# Tuning a nanobody against photoactive yellow protein

The surface this nanobody covers on photoactive yellow protein from Corallococcus is a patch of β-sheet and a neighbouring loop, with a mix of hydrophobic and positively charged side chains. Nothing here is measured: all structures and outcomes come from a predictive model.

Target sequence: MESLDALIQRVDGMSELELDHLPLGMIQLDGQGRILKFNRTEASLARIQAREQIGKNFFYDVAPCTRVRQFFGLFQEGVREKKLYQTFGFVFRFAHGARHVAITLFYSDKTESVWVLVSDKKTPDAR

Starting nanobody: QVQLVESGGGLVQAGDSLRLSCAASGRTSSDLSSGWFRQALGKEREFVAVISSDGGSTYYTDSVKGRFTISRDNAKNTVYLQMNSLKPEDTAVYYCARSYLEPEDFAPDPRDFNYWGQGTQVTVSS

Here is the predicted structure of the unmutated complex.
Amino acid sequence: MESLDALIQRVDGMSELELDHLPLGMIQLDGQGRILKFNRTEASLARIQAREQIGKNFFYDVAPCTRVRQFFGLFQEGVREKKLYQTFGFVFRFAHGARHVAITLFYSDKTESVWVLVSDKKTPDAR
Amino acid sequence: QVQLVESGGGLVQAGDSLRLSCAASGRTSSDLSSGWFRQALGKEREFVAVISSDGGSTYYTDSVKGRFTISRDNAKNTVYLQMNSLKPEDTAVYYCARSYLEPEDFAPDPRDFNYWGQGTQVTVSS
């Protein structure tokens, strides 16, 4: 797996098929939080259909748990300032259980959009 | 919907110990990070302690380090704050809170928490 820094340099040029083969969740949001792209990796882990999420608002329709300062607030500031690259830990709660993830929010000037990268903290580290 | 109920507050003497409990009810929130905040009369709410969702990471404000311990029992959906060597400056209403954000190595903002309890009064007399 390439580094996160290398990945964010090329995500805007990736096709939906290429996004679907990445081992992490990839969600692209417009400046209002509407979902533009939602890859199959994230849809499978969240147990939802990717196609059905397009056009919905991520913060109000899909993941209301993200409406806190250090997620939705960072998104709003990042869109306003056209600058965002932040990584933090988060817990997504769904009916079957919880996912402990690392979230990266990245604002792309090229597409005027925010990428939400979701990677699982699943590595069993004995230390 | 998550409801948080604090208990264990009261009036104690300086040097005493108290243990606060925060039980969650309603739809489960056992996988959320948890924190304690406090608000003294006439002051803004301030951070005290936070613990990660699995209990593996903790962080404390400097004034309570070595005296207070946050812990959790996920089977009981309860978070605790053990307060030792209490001082009059610890007098405040103590609030528990839960968040979908995992803690970092700095004090979290109250606006990062999704659910709040109603608070329990702790009064430490000299």
């Amino acid at each position: 797996m390439e580094s996160l820094d290398a990945l964010i340099q090329r995500v805007d040029g990736m096709s939906e098929l290429e996004l679907d083969h990445l081992p992490l969740g990839m969600i692209q949001l417009d400046g209002q939080g509407r979902i533009l792209k939602f890859n199959r990796t994230e849809a499978s882990l969240a147990r939802i259909q990717a196609r059905e999420q397009i056009g919905k608002n991520f913060f109000y329709d899909v993941a209301p748990c993200t409406r806190v300062r250090q997620f939705f607030g960072l998104f709003q500031e990042g869109v306003r300032e056209k600058k965002l690259y932040q990584t933090f830990g988060f817990v997504f709660r769904f009916a079957h259980g919880a996912r402990h993830v690392a979230i990266t929010l990245f604002y792309s000037d090229k597409t005027e959009s925010v990428w939400v990268l979701v990677s699982d903290k699943k590595t069993p580290d004995a230390r | 919907q998550v409801q948080l109920v604090e208990s264990g507050g009261g009036l104690v003497q300086a040097g005493d110990s108290l243990r606060l409990s925060c039980a969650a009810s309603g739809r489960t929130s056992s996988d959320l990070s948890s924190g304690w905040f406090r608000q003294a009369l006439g002051k803004e709410r301030e951070f005290v302690a936070v613990i990660s969702s699995d209990g593996g990471s903790t962080y404390y404000t400097d004034s309570v380090k070595g005296r207070f311990t946050i812990s959790r029992d996920n089977a009981k959906n309860t978070v605790y704050l053990q307060m030792n060597s209490l001082k009059p400056e610890d007098t405040a209403v103590y609030y528990c809170a839960r968040s979908y954000l995992e803690p970092e190595d700095f004090a979290p903002d109250p606006r990062d928490f999704n659910y709040w309890g109603q608070g329990t009064q702790v009064t430490v007399s000299s």

Numbering runs sequentially along each chain, with no antibody scheme. The binder's CDR3 lays Y100, L101 and E102 along the target's F88–V91 strand and gathers D109, R111 and D112 around target R69. Every substitution below is in the binder and is compared with the working design, meaning the best one so far.

## Round 1: L101G and R111K

Binder L101 nestles among target V68, Q70, F88 and F90. Binder R111 lies against target R69, sharing a backbone hydrogen bond despite their like charges. Predicted binding for the variant seems far weaker than for the starting design.

The model cannot place it reliably. Glycine probably empties a hydrophobic site and loosens the loop, though the lysine may contribute.

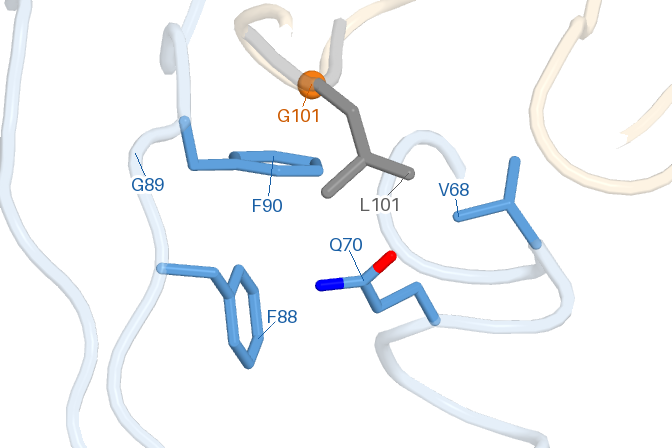
L101G overlaid on the earlier pose near target V68, Q70, F88 and F90, with the old side chain gray, the new one orange and target residues blue. Each close-up shows one of several predicted models, with close polar atoms joined by dashes; the description keeps to bonds found in a majority of the models.

## Round 2: E102F and A107L

Binder E102 pairs backbones with target G89, touches V91 and hydrogen-bonds to H100, while binder A107 has no stable contact. Were the binder to take on both substitutions, the predicted result would be a large loss of binding.

No dependable pose emerges. One plausible cause is that phenylalanine cannot reproduce the glutamate's polar interactions.

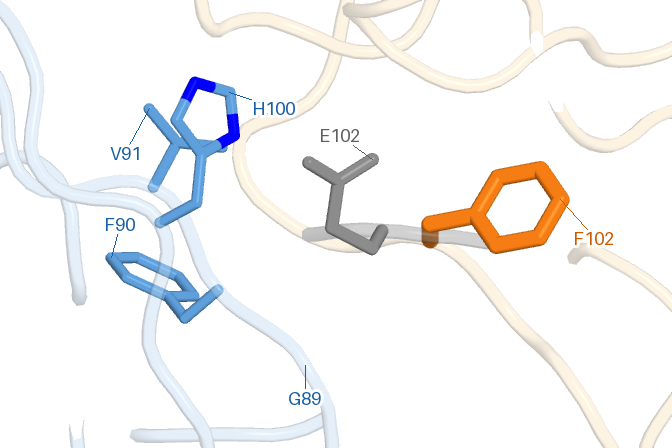
E102F overlaid on the earlier pose beside target G89, V91 and H100.

## Round 3: S53G and Y100R

Let's talk about S53G and Y100R. The serine hydrogen-bonds to target H100, and the tyrosine rests on target C65 and F90 while pairing backbones with V91. Replacing both is predicted to hurt binding badly.

The variant's placement is uncertain. Arginine may be a poor substitute for an aromatic ring on this nonpolar patch, and glycine removes a hydrogen-bonding group.

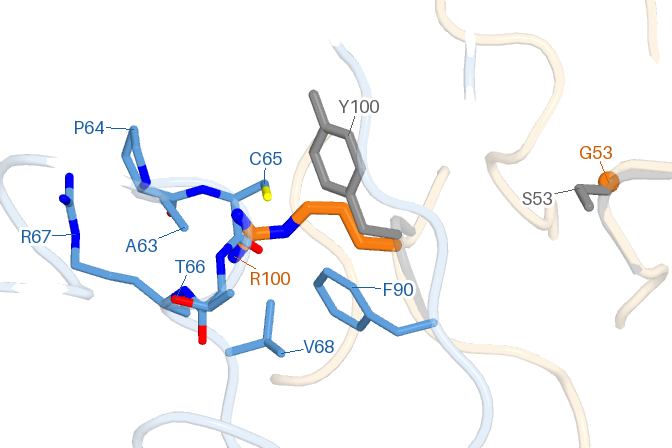
Y100R and S53G overlaid on the earlier pose, with target C65, V68 and F90.

## Round 4: D31Q and E102D

Binder D31, in CDR1, forms a salt bridge with target R93 and touches A98. Binder E102 reaches target G89, V91 and H100. Per the model, this pair probably lowers affinity sharply.

There is no trustworthy pose, but lost charge at 31 or shorter reach at 102 could be responsible. The starting sequence remains the working design.

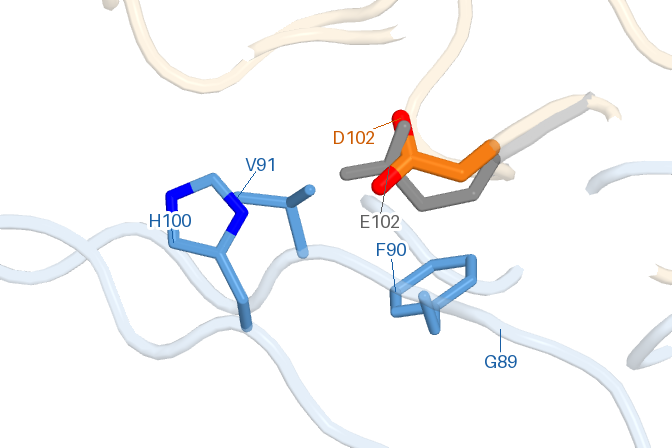
E102D overlaid on the earlier pose near target G89, V91 and H100.

## Round 5: E104D

Binder E104, in CDR3, only grazes target Q70 and F88. It is E104D alone that is being evaluated, and the result is a tighter predicted binder.

D104 brushes target T87, and binder F106 now rests on target Q70. The shorter acid may let the loop settle better. E104D is carried forward.

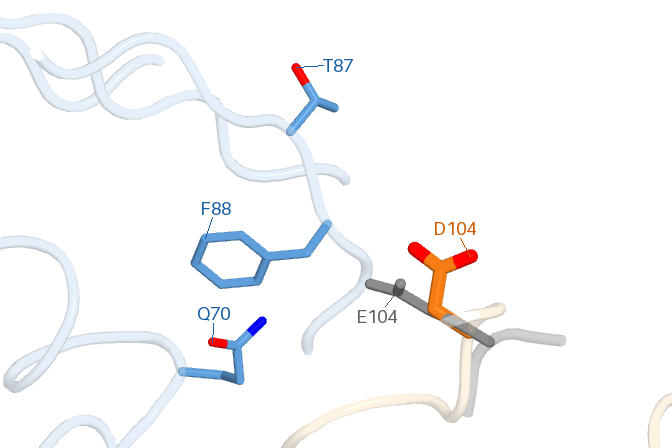
E104D with target Q70, T87 and F88.

## Round 6: S33T and S53W

Binder S33 in CDR1 makes no lasting contact, and S53 in CDR2 now just skims target H100. Modelled binding strength seems higher for this variant than for the working design.

W53 lies against target H100, plausibly because its broad ring covers the histidine better, while T33 stays off the target. Binder E102 gains a salt bridge to target K121, and binder F106 leaves target Q70. Both substitutions stay, with their separate contributions unknown.

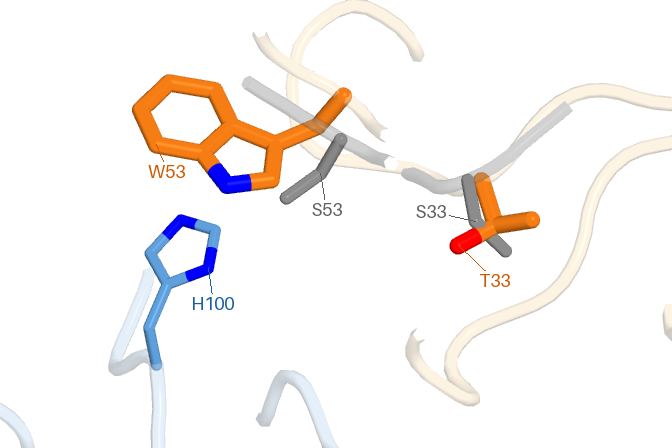
S53W and S33T with target H100.

## Round 7: S34A and D54N

Neither S34 in the binder's CDR1 nor D54 in its CDR2 consistently touches the target. Were both replaced, the expected result would be improved binding.

The new residues make no steady contacts either, so the interface does not explain the gain. Both join the working design.

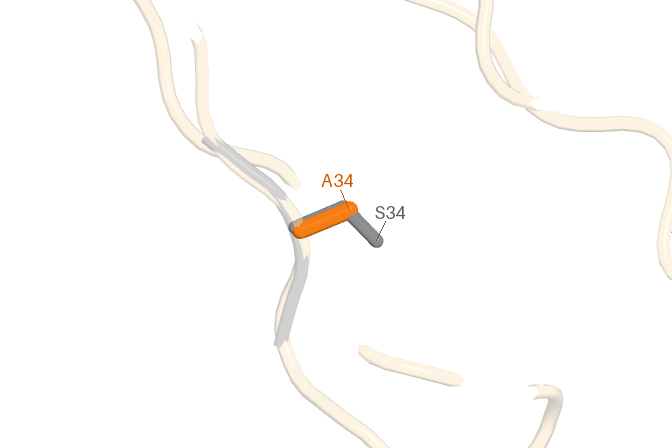
S34A, with no target residue near enough to draw.

## Round 8: N54D and P103A

Consider N54D, a reversal, together with P103A in CDR3. Neither original residue engages the target. The pair is predicted to leave binding about the same.

The replacements also stay clear, which suggests some tolerance here, although opposing effects could cancel. Neither is kept.

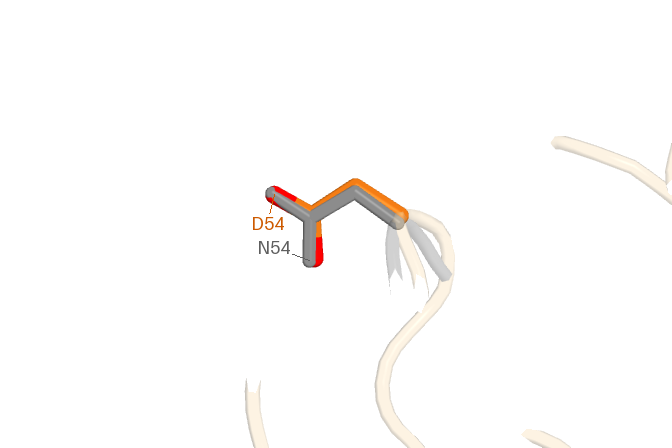
N54D, with no target residue within drawing range.

## Round 9: D31V and D105L

Binder D31 currently leans on target A98, and binder D105 has no regular partner. According to the model, these substitutions probably cut affinity severely.

The binder finds no convincing position. Trading two acids for hydrophobic residues may weaken attraction to this basic surface or disturb the loops. Both are dropped.

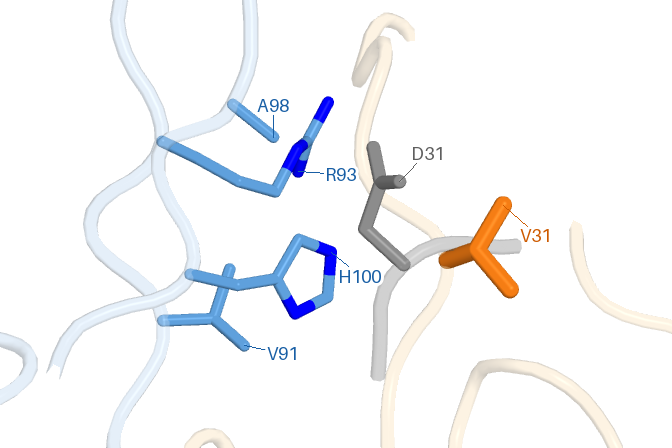
D31V overlaid on the earlier pose near target R93 and A98.

## Round 10: L101V and D109L

Binder L101 contacts target V68, Q70, F88 and F90, and binder D109 forms a salt bridge with target R69. With both substitutions under evaluation, the result is a much looser predicted binder.

V101 reaches only target Q70 and F90. L109 touches target R69 without a salt bridge, and binder R111 stops packing against that arginine. An underfilled site and lost charge pairing are both likely costs, and the working design stands.

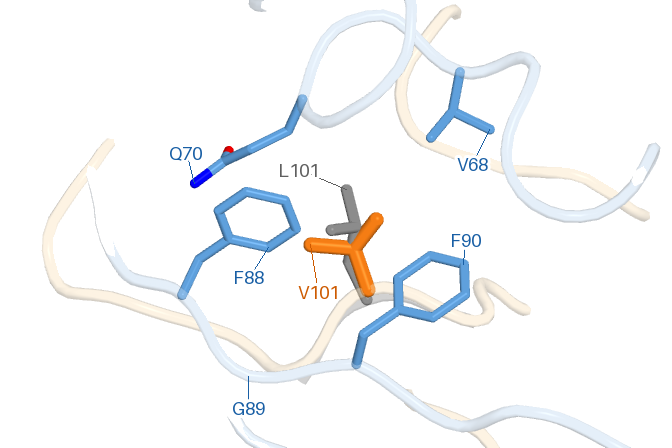
L101V among target V68, Q70, F88 and F90.

## Round 11: A107Y and N114M

Binder A107 grazes target R69, while binder N114 hydrogen-bonds to the backbone of target C65. Computed binding strength seems lower for this variant.

Y107 still only grazes the arginine, and M114 exchanges the hydrogen bond for nonpolar contact. That may be a poor trade, or the tyrosine may crowd the loop. Neither is retained.

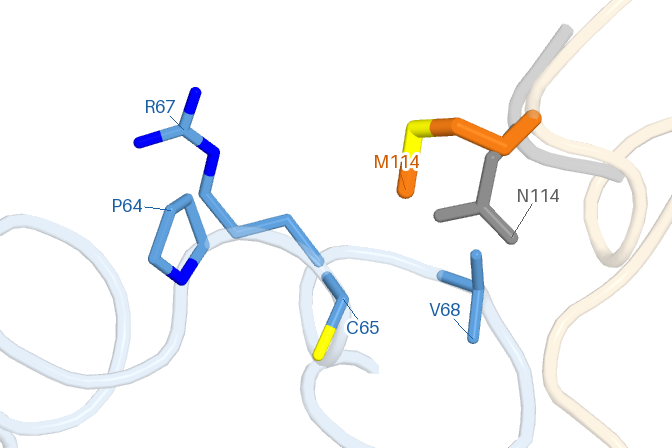
N114M beside target P64, C65, R67 and V68.

## Round 12: W53S and E102D

Binder W53 covers target H100, and binder E102 contacts target G89, F90, V91, H100 and K121. Should the binder adopt both substitutions, the model expects a large loss of binding.

S53 hardly reaches the histidine. D102 keeps target G89 and the K121 salt bridge but loses the rest, suggesting that charge cannot make up for length. The missing tryptophan may matter too. Both are discarded.

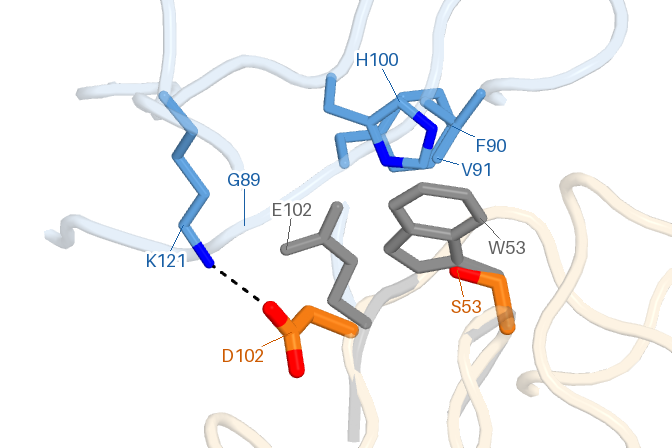
E102D and W53S with target G89, H100 and K121.

## Round 13: L32A and F106Y

Let's look at L32A in CDR1 and F106Y in CDR3, where neither residue currently holds a target contact. Together they are predicted to hurt binding greatly.

A32 brushes target V91, Y106 brushes target Q70, and binder E102 loses contact with target F90. These small shifts hardly explain the drop, so the original residues may support loop shape. They stay in place.

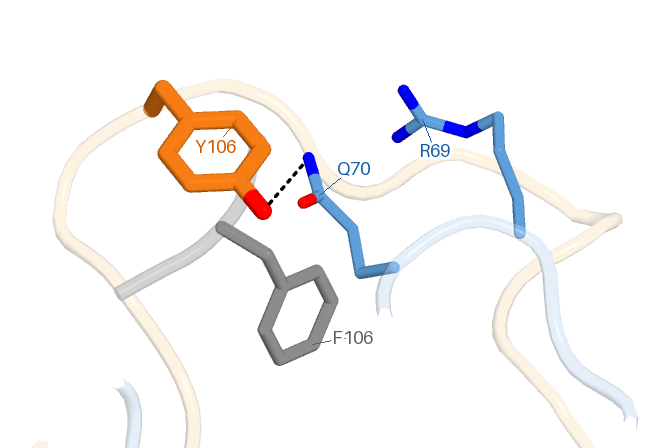
F106Y near target R69 and Q70, with the old binder overlaid on the new pose.

## Round 14: Y100A and D112N

Binder Y100 engages target C65, F90 and V91. Binder D112 forms a salt bridge with target R69 and hydrogen-bonds to the Q70 backbone. Per the model, the pair probably lowers affinity steeply.

The binder shifts, neither new residue holds a contact, and binder E102 loses its hydrogen bond to target H100. Removing a ring and a charge together likely unseats CDR3. The pair is rejected.

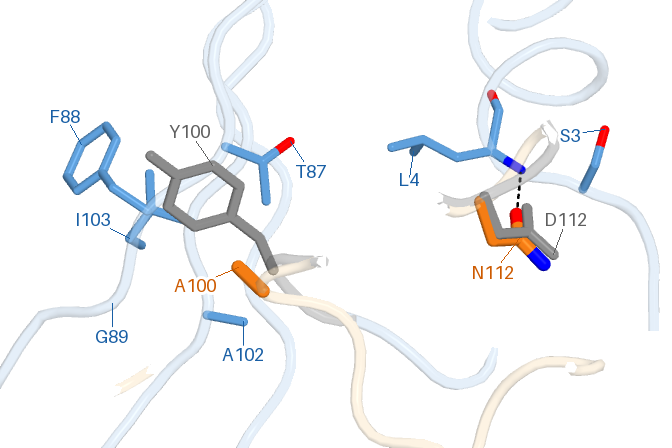
Y100A and D112N with target T87, F88 and G89, the old binder overlaid on the new pose.

## Round 15: A107L and F113Y

Binder A107 and F113 lightly touch target R69 and V68, respectively. Evaluating the two substitutions together gives a tighter predicted binder than the working design.

L107 skims target Q70 and Y113 skims target V68. Elsewhere, binder Y100 gains packing on target V91, binder E102 on target H100, and binder D112 bonds to the target's R69 backbone. The benefit may therefore come from better seating of CDR3. Both are kept.

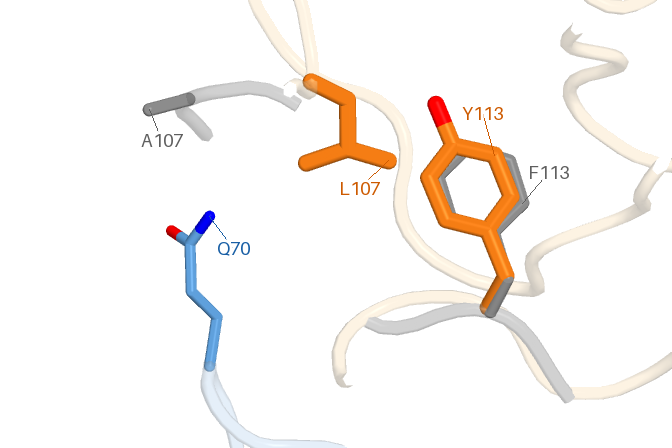
A107L and F113Y with target Q70.

## Round 16: W53S and N54D

Binder W53 rests on target H100, and binder N54 now grazes target T123, P124 and A126. Predicted binding for this double reversal seems weaker than for the working design.

S53 scarcely meets the histidine, and D54 has no stable contact. Lost ring packing is a plausible cause, though the added charge may contribute. Neither is adopted.

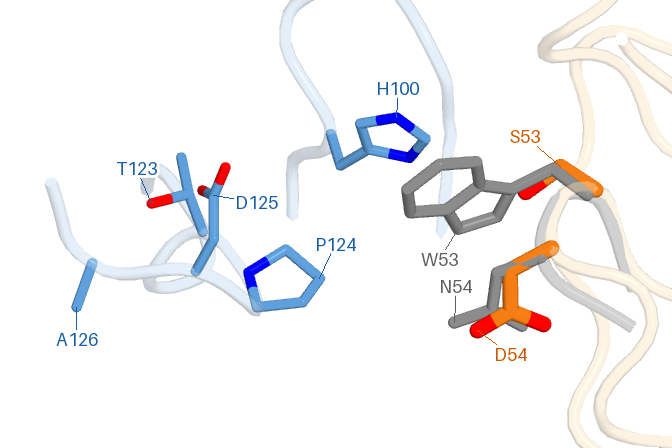
W53S and N54D with target H100, T123, P124 and A126.

## What this target wants from a binder

The best design comes from round 15 and carries S33T, S34A, S53W, D54N, E104D, A107L and F113Y. It is predicted to bind far better than the start, with a confidently modelled interface.

Final sequence: QVQLVESGGGLVQAGDSLRLSCAASGRTSSDLTAGWFRQALGKEREFVAVISWNGGSTYYTDSVKGRFTISRDNAKNTVYLQMNSLKPEDTAVYYCARSYLEPDDFLPDPRDYNYWGQGTQVTVSS

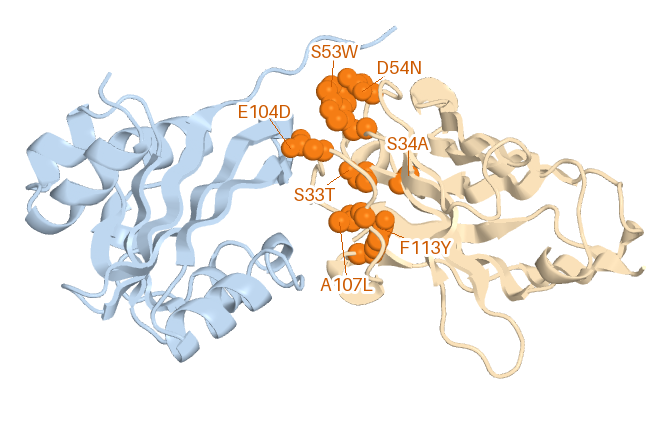
The final complex, with the target pale blue, the binder pale orange and the changed side chains as orange spheres.

Only E104D is tested alone, so the other preferences are inferred from pairs. Along the target's strand, the predictions favor a binder with an aromatic Y100, a full-sized hydrophobic L101 and an E102 long enough to reach both target H100 and K121. They favor acids at binder 109 and 112 facing target R69, and at binder 31 facing target R93. A broad ring at binder 53 appears to suit target H100, as a hydrogen-bonding side chain at binder 114 suits the target's C65 backbone.

The predictions argue against shrinking the central side chains, neutralizing those acids, or assuming that residues without contacts, such as binder L32 and F106, are free to change. They favor keeping the core of the interface intact and adjusting the residues around it.